The antibody Fv in this study covers a long loop near the C-terminus of its target, the ATP synthase epsilon chain from Mollicutes, along with part of a neighboring strand. This surface mixes exposed backbone with hydrophobic, polar and charged side chains. The complexes are computer models, and every binding outcome is a prediction drawn from them.

Target sequence: MSIKLKIVTPNGIFIDSKEVEIINVKTIDGDMGILKNMAPFTTALKISQLNFRTNTKTTYLHINGGIMEVTQQECKIITEGLNLVDQHGNILSTPDKFE

Starting design: VH: EVQLVESGGGLIQPGGSLRLSCAASGLTFSKQAMSWVRQAPGKGLEWVSVIFVDGKTDYADSVKGRFTISRDNSKNTLYLQMNSLRAEDTAVYYCARLIGLFSSWGQGTLVTVSS VL: DIQMTQSPSSLSASVGDRVTITCQASQDIDDYLNWYQQKPGKAPKLLIYDADTLQTGVPSRFSGSGSGTDFTFTISSLQPEDIATYYCQQGDRMPYTFGQGTRLEIK

Numbering is sequential along each chain. Binder residues are marked HC (heavy chain) or LC (light chain), and unmarked residues belong to the target.

At the start, HC Lys31, HC Ala33 and HC Val53 form backbone-to-backbone hydrogen bonds with Thr94, Leu92 and Ile91, respectively. The LC reaches Gln87 and His88 in the same loop and Lys57 on the strand. Each variant is built on the running best, initially the starting design, and replaces it only by improving on it.

## Variant 1: HC G100F, LC T53V

HC Gly100 grazes Leu92, and LC Thr53 grazes Lys57. The variant underperforms badly in silico, with no reliable docked arrangement. A phenyl ring may not fit where glycine sits, though the two mutations are not separated here.

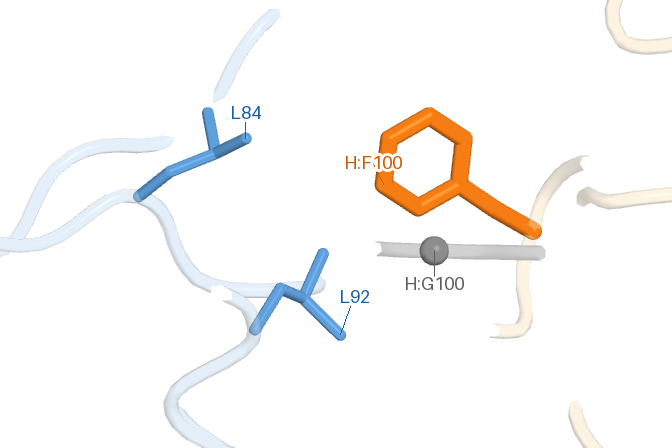
HC G100F near Leu84 and Leu92, with the old side chain gray, the new one orange and target residues blue. Only one of the repeated predictions is pictured each time, with dashes for its possible hydrogen bonds; the discussion ignores those that don't recur across predictions.

## Variant 2: HC F52I, HC G100P

HC Phe52 packs against Asn90, Ile91 and Leu92, while HC Gly100 lightly contacts Leu92. Predicted affinity is far lower, and the model cannot place the binder with confidence. Isoleucine gives up a flat aromatic face and proline constrains the backbone, so either could be responsible.

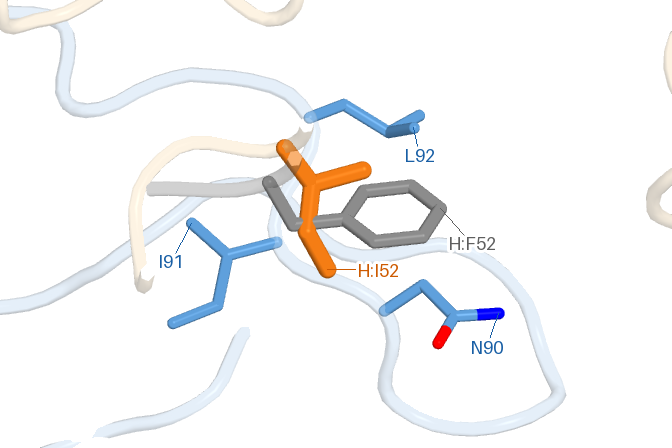
HC F52I beside Asn90, Ile91 and Leu92.

## Variant 3: HC V53Y, LC D31Q

HC Val53 pairs with the Ile91 backbone and rests against Ile91 and Ser93. LC Asp31 forms a salt bridge with Lys57. This variant comes out far behind in the prediction, without a dependable binding position. Tyrosine may crowd the backbone pairing, and the cost of losing the charge cannot be judged separately.

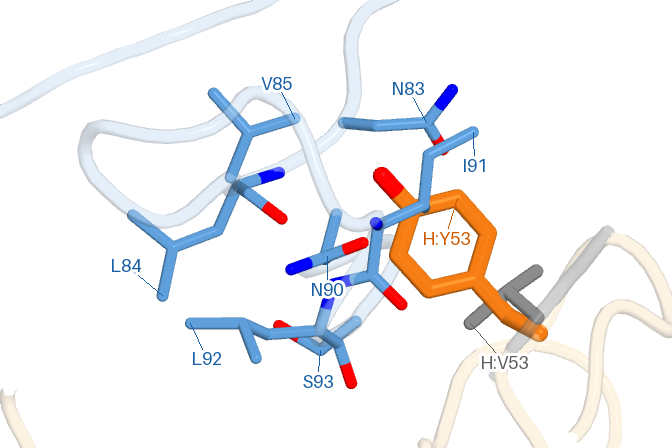
HC V53Y laid onto the earlier design's pose, with Asn83 to Val85 and Asn90 to Ser93.

## Variant 4: HC I99R, LC Y96Q

HC Ile99 brushes Leu92 and Ser93, and LC Tyr96 brushes Asp86. The pair is computed to be strongly unfavorable. HC Arg99 only skims Ser93 and the target's Glu99, and LC Gln96 makes no lasting contact. The LC gains hydrogen bonds to Thr56 and Thr58 but loses contacts at Gln87 and His88. A charge may be poorly suited beside Leu92, or the missing ring may unsettle the LC.

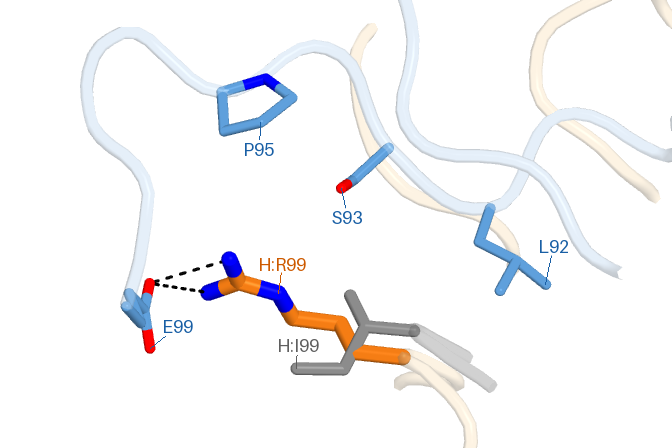
HC I99R with Leu92, Ser93, Pro95 and Glu99.

## Variant 5: HC I99L, LC T53V

HC Ile99 lies at the edge of Leu92 and Ser93, and LC Thr53 at the edge of Lys57. Predicted affinity is essentially unchanged, so neither mutation is kept. HC Leu99 packs on Leu92 but HC Leu98 stops doing so, an apparent trade, and LC Val53 has no steady contact. The LC also exchanges some Gln87 contacts for a bond to Thr58. Tolerance of LC T53V here points toward HC G100F as the problem in variant 1.

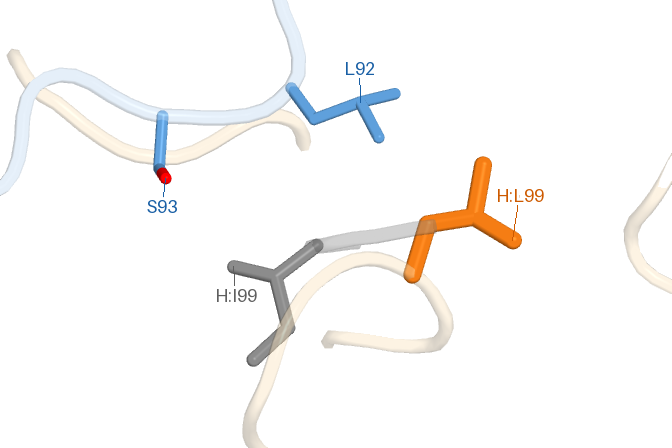
HC I99L next to Leu92 and Ser93.

## Variant 6: HC V53Y, HC G100D

HC Val53 sits against Ile91 and Ser93, and HC Gly100 just reaches Leu92. The combination is predicted to diminish binding sharply, and no convincing complex emerges. Both positions have now featured repeatedly in large losses, suggesting limited room, although neither is tested alone.

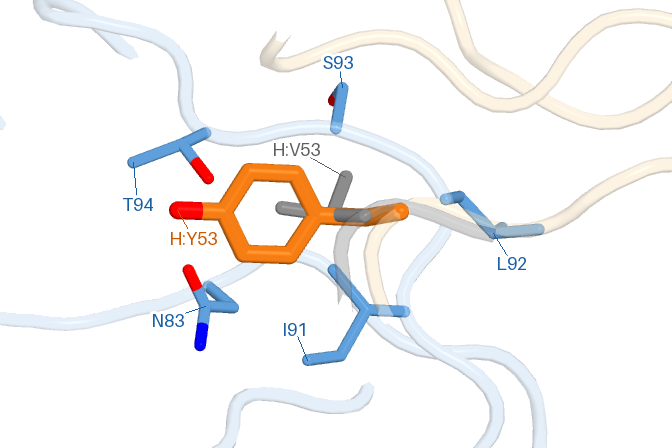
HC V53Y with Asn83 and Ile91 to Thr94.

## Variant 7: LC D50T, LC D92G

LC Asp50 packs on Lys57 and makes a backbone hydrogen bond with it. LC Asp92 hydrogen-bonds to Gln87 and His88. The variant falls far behind in the prediction, its placement uncertain. Threonine removes a negative charge near the lysine, while glycine may loosen the loop that holds Gln87.

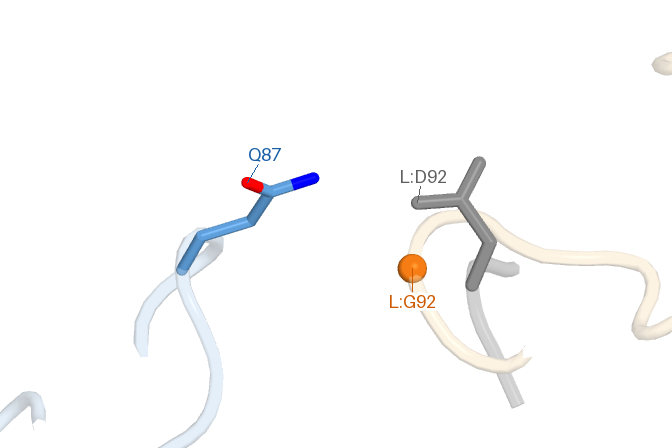
LC D92G beside Gln87.

## Variant 8: HC Q32N, HC I99L

HC Gln32 and HC Ile99 both make glancing contact with Leu92 and Ser93. In silico, the variant is level with the running best and is not adopted. HC Asn32 remains peripheral, HC Leu99 again takes over Leu92 packing from HC Leu98, and some LC contacts with Gln87 lapse. Moving a contact between neighbors seems to add little.

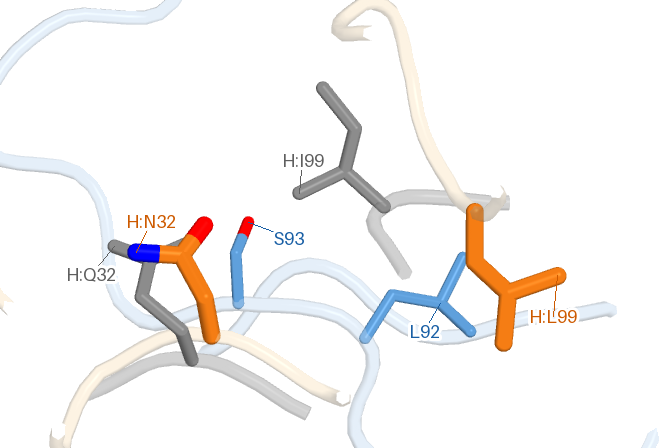
HC I99L and HC Q32N near Leu92 and Ser93.

## Variant 9: HC F52L, LC G91S

HC Phe52 spans Asn90 to Leu92, and LC Gly91 barely meets Gln87. Predicted affinity is lower. HC Leu52 packs only on Asn90, and LC Ser91 has no stable target contact. Other contacts with Leu92, Gln87 and His88 disappear, despite a new bond to Thr58. Losing the aromatic ring is a plausible cause, but the serine could contribute.

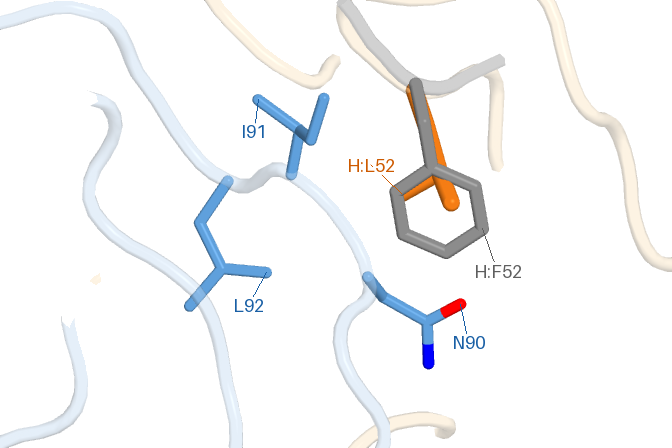
HC F52L with Asn90, Ile91 and Leu92.

## Variant 10: HC A33G, LC D92G

HC Ala33 packs on Leu92 and pairs with its backbone, while LC Asp92 bonds to Gln87 and His88. The variant underperforms by a wide margin in silico, yielding no trustworthy pose. Glycine can still make backbone hydrogen bonds, but its flexibility probably makes them costlier to hold in place.

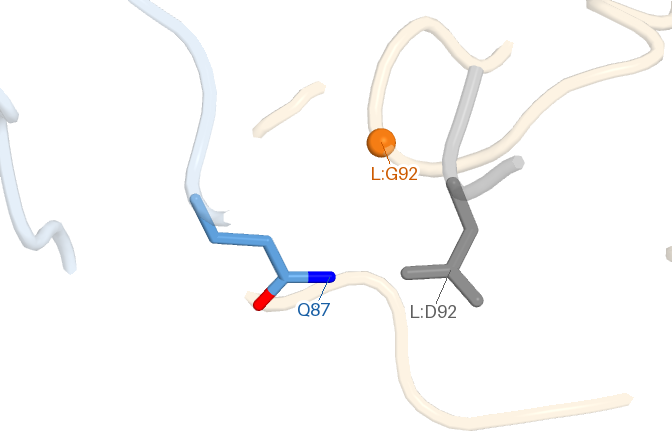
LC D92G and the target's Gln87.

## Variant 11: HC D54L

HC Asp54 packs against Ile91. Leucine here is computed to be highly unfavorable, leaving the binding position unresolved. This mutation acts alone, and the contacts do not explain it, since leucine should suit an isoleucine neighbor. A short polar side chain may be needed to shape this turn of the antibody.

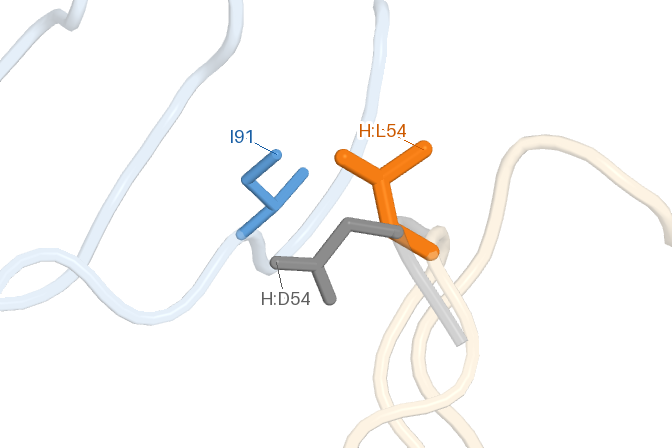
HC D54L next to Ile91.

## Variant 12: HC L98P, LC Y32R

HC Leu98 packs on Leu92, and LC Tyr32 on Gln87. The variant comes out behind in the prediction. HC Pro98 hardly reaches Leu92, LC Arg32 bonds to the Thr58 backbone, and LC Asp92 loses hydrogen bonds to Gln87 and His88. The new bond apparently cannot offset the weaker hold on the loop.

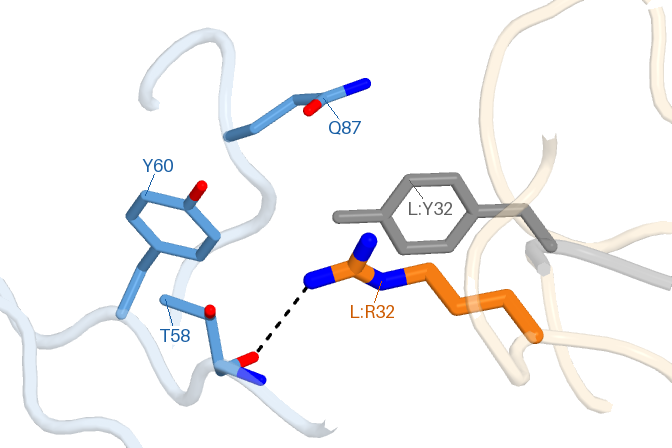
LC Y32R among Thr58, Tyr60 and Gln87.

## Variant 13: LC D92N, LC M94L

LC Asp92 bonds to Gln87 and His88, and LC Met94 skims Asn90. Predicted binding hardly moves, and the running best stands. LC Asn92 keeps the backbone hydrogen bonds but not the additional bond to Gln87. LC Leu94 stays marginal, and HC Leu98 loses its Leu92 packing. Set beside the glycine variants, this suggests that backbone geometry at LC 92 matters more than charge.

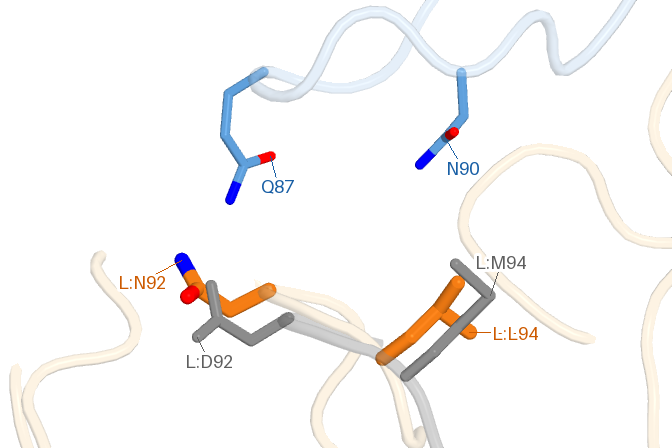
LC D92N and LC M94L with Gln87 and Asn90.

## Variant 14: HC F52W, LC T53I

HC Phe52 lies across Asn90, Ile91 and Leu92, and LC Thr53 scarcely contacts Lys57. The variant outperforms the running best in silico, and both mutations are carried forward. LC Ile53 now packs on Lys57, plausibly reaching its hydrocarbon stem where valine falls short. HC Trp52 packs only on Asn90, as leucine did, so any benefit may come from its broad ring. Neither mutation can be credited alone.

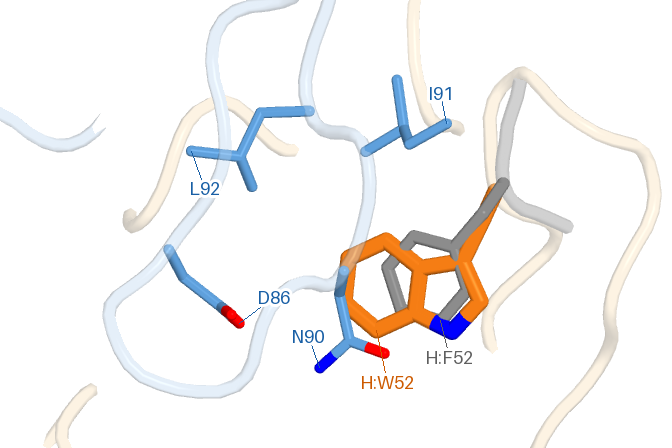
HC F52W with Asp86, Asn90, Ile91 and Leu92.

## Variant 15: LC D31Y

In the running best, LC Asp31 only brushes Thr56 and Lys57. Tyrosine is predicted to boost binding and is retained. LC Tyr31 packs on Lys57 and hydrogen-bonds to the Thr58 backbone. The likely advantage is that one side chain offers both a ring for the lysine stem and a hydroxyl for the strand.

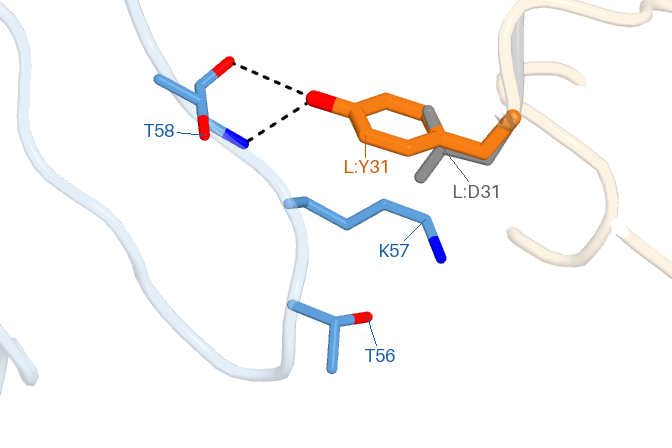
LC D31Y alongside Thr56, Lys57 and Thr58.

## Variant 16: HC K31R

HC Lys31 packs on Thr94 and pairs with its backbone. Arginine is computed to be neutral, so lysine stays. HC Arg31 preserves those contacts and adds a salt bridge to Asp96, while LC Asp50 regains a backbone bond with Lys57. An exposed salt bridge may be worth little because water competes for both charges.

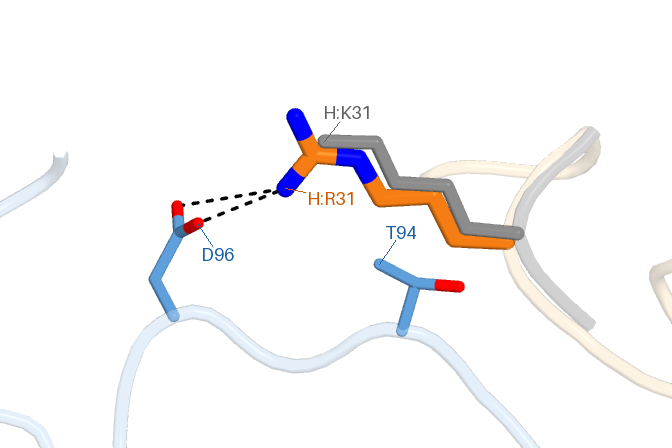
HC K31R with Thr94 and Asp96.

## Variant 17: HC L98F, HC I99L

At this stage HC Leu98 grazes Leu92, and HC Ile99 has no consistent target contact. Predicted affinity is higher, and both mutations join the running best. HC Phe98 and HC Leu99 pack on Leu92 together, whereas earlier HC I99L variants merely traded contacts. The larger ring may let the pair enclose Leu92, though HC L98F is not tested alone.

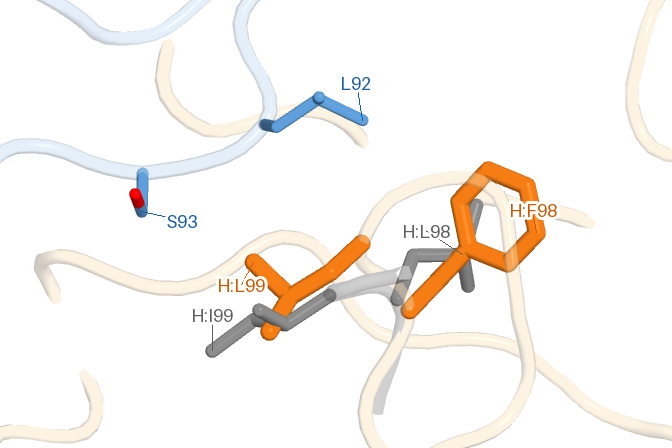
HC I99L and HC L98F near Leu92 and Ser93.

## Variant 18: HC T28P, HC D54N

HC Thr28 makes no steady target contact, and HC Asp54 packs on Ile91. The prediction is a tie, and neither mutation is kept. HC Pro28 stays off the interface, and HC Asn54 maintains the Ile91 packing. Compared with leucine, this suggests that HC 54 needs a short polar side chain, charged or not.

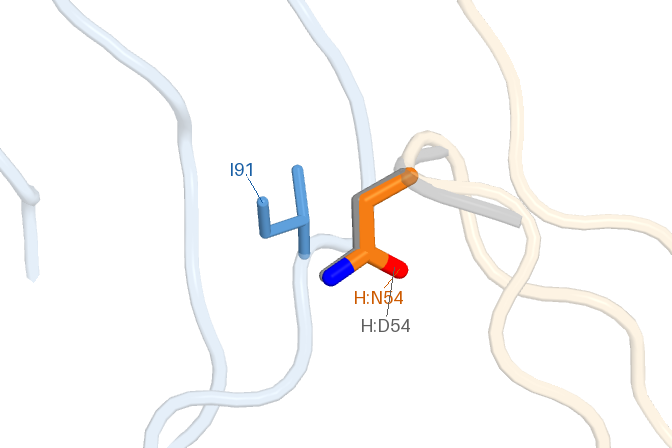
HC D54N beside Ile91.

## The resulting design

The overall best is variant 17, carrying HC F52W, L98F and I99L with LC D31Y and T53I. It comes out far ahead of the start in the prediction, with a confidently modeled interface in which HC Lys31 also forms a salt bridge to Asp96.

Final design: VH: EVQLVESGGGLIQPGGSLRLSCAASGLTFSKQAMSWVRQAPGKGLEWVSVIWVDGKTDYADSVKGRFTISRDNSKNTLYLQMNSLRAEDTAVYYCARFLGLFSSWGQGTLVTVSS VL: DIQMTQSPSSLSASVGDRVTITCQASQDIDYYLNWYQQKPGKAPKLLIYDADILQTGVPSRFSGSGSGTDFTFTISSLQPEDIATYYCQQGDRMPYTFGQGTRLEIK

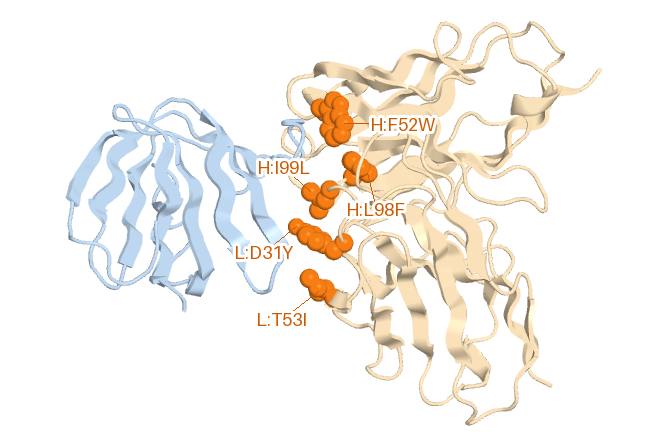
The whole final complex, with the target pale blue, the binder pale orange and side chains that differ from the start as orange spheres.

The predictions favor a binder that keeps HC 31, 33 and 53 paired with the backbone of Thr94, Leu92 and Ile91, and surrounds Leu92 with hydrophobic side chains such as HC Phe98 and HC Leu99. They favor an aromatic ring at HC 52 over Asn90, a short polar residue at HC 54, and LC Tyr32 with aspartate or asparagine at LC 92 to hold Gln87 and His88. At Lys57, they favor packing from LC Tyr31 and LC Ile53, with LC Asp52 supplying a salt bridge.

The clearest thing to avoid is leucine at HC 54. On the weaker evidence of paired mutations, the predictions also disfavor replacing HC Gly100, bulk at HC 53, arginine at HC 99, proline at HC 98, and glycine at HC 33 or LC 92.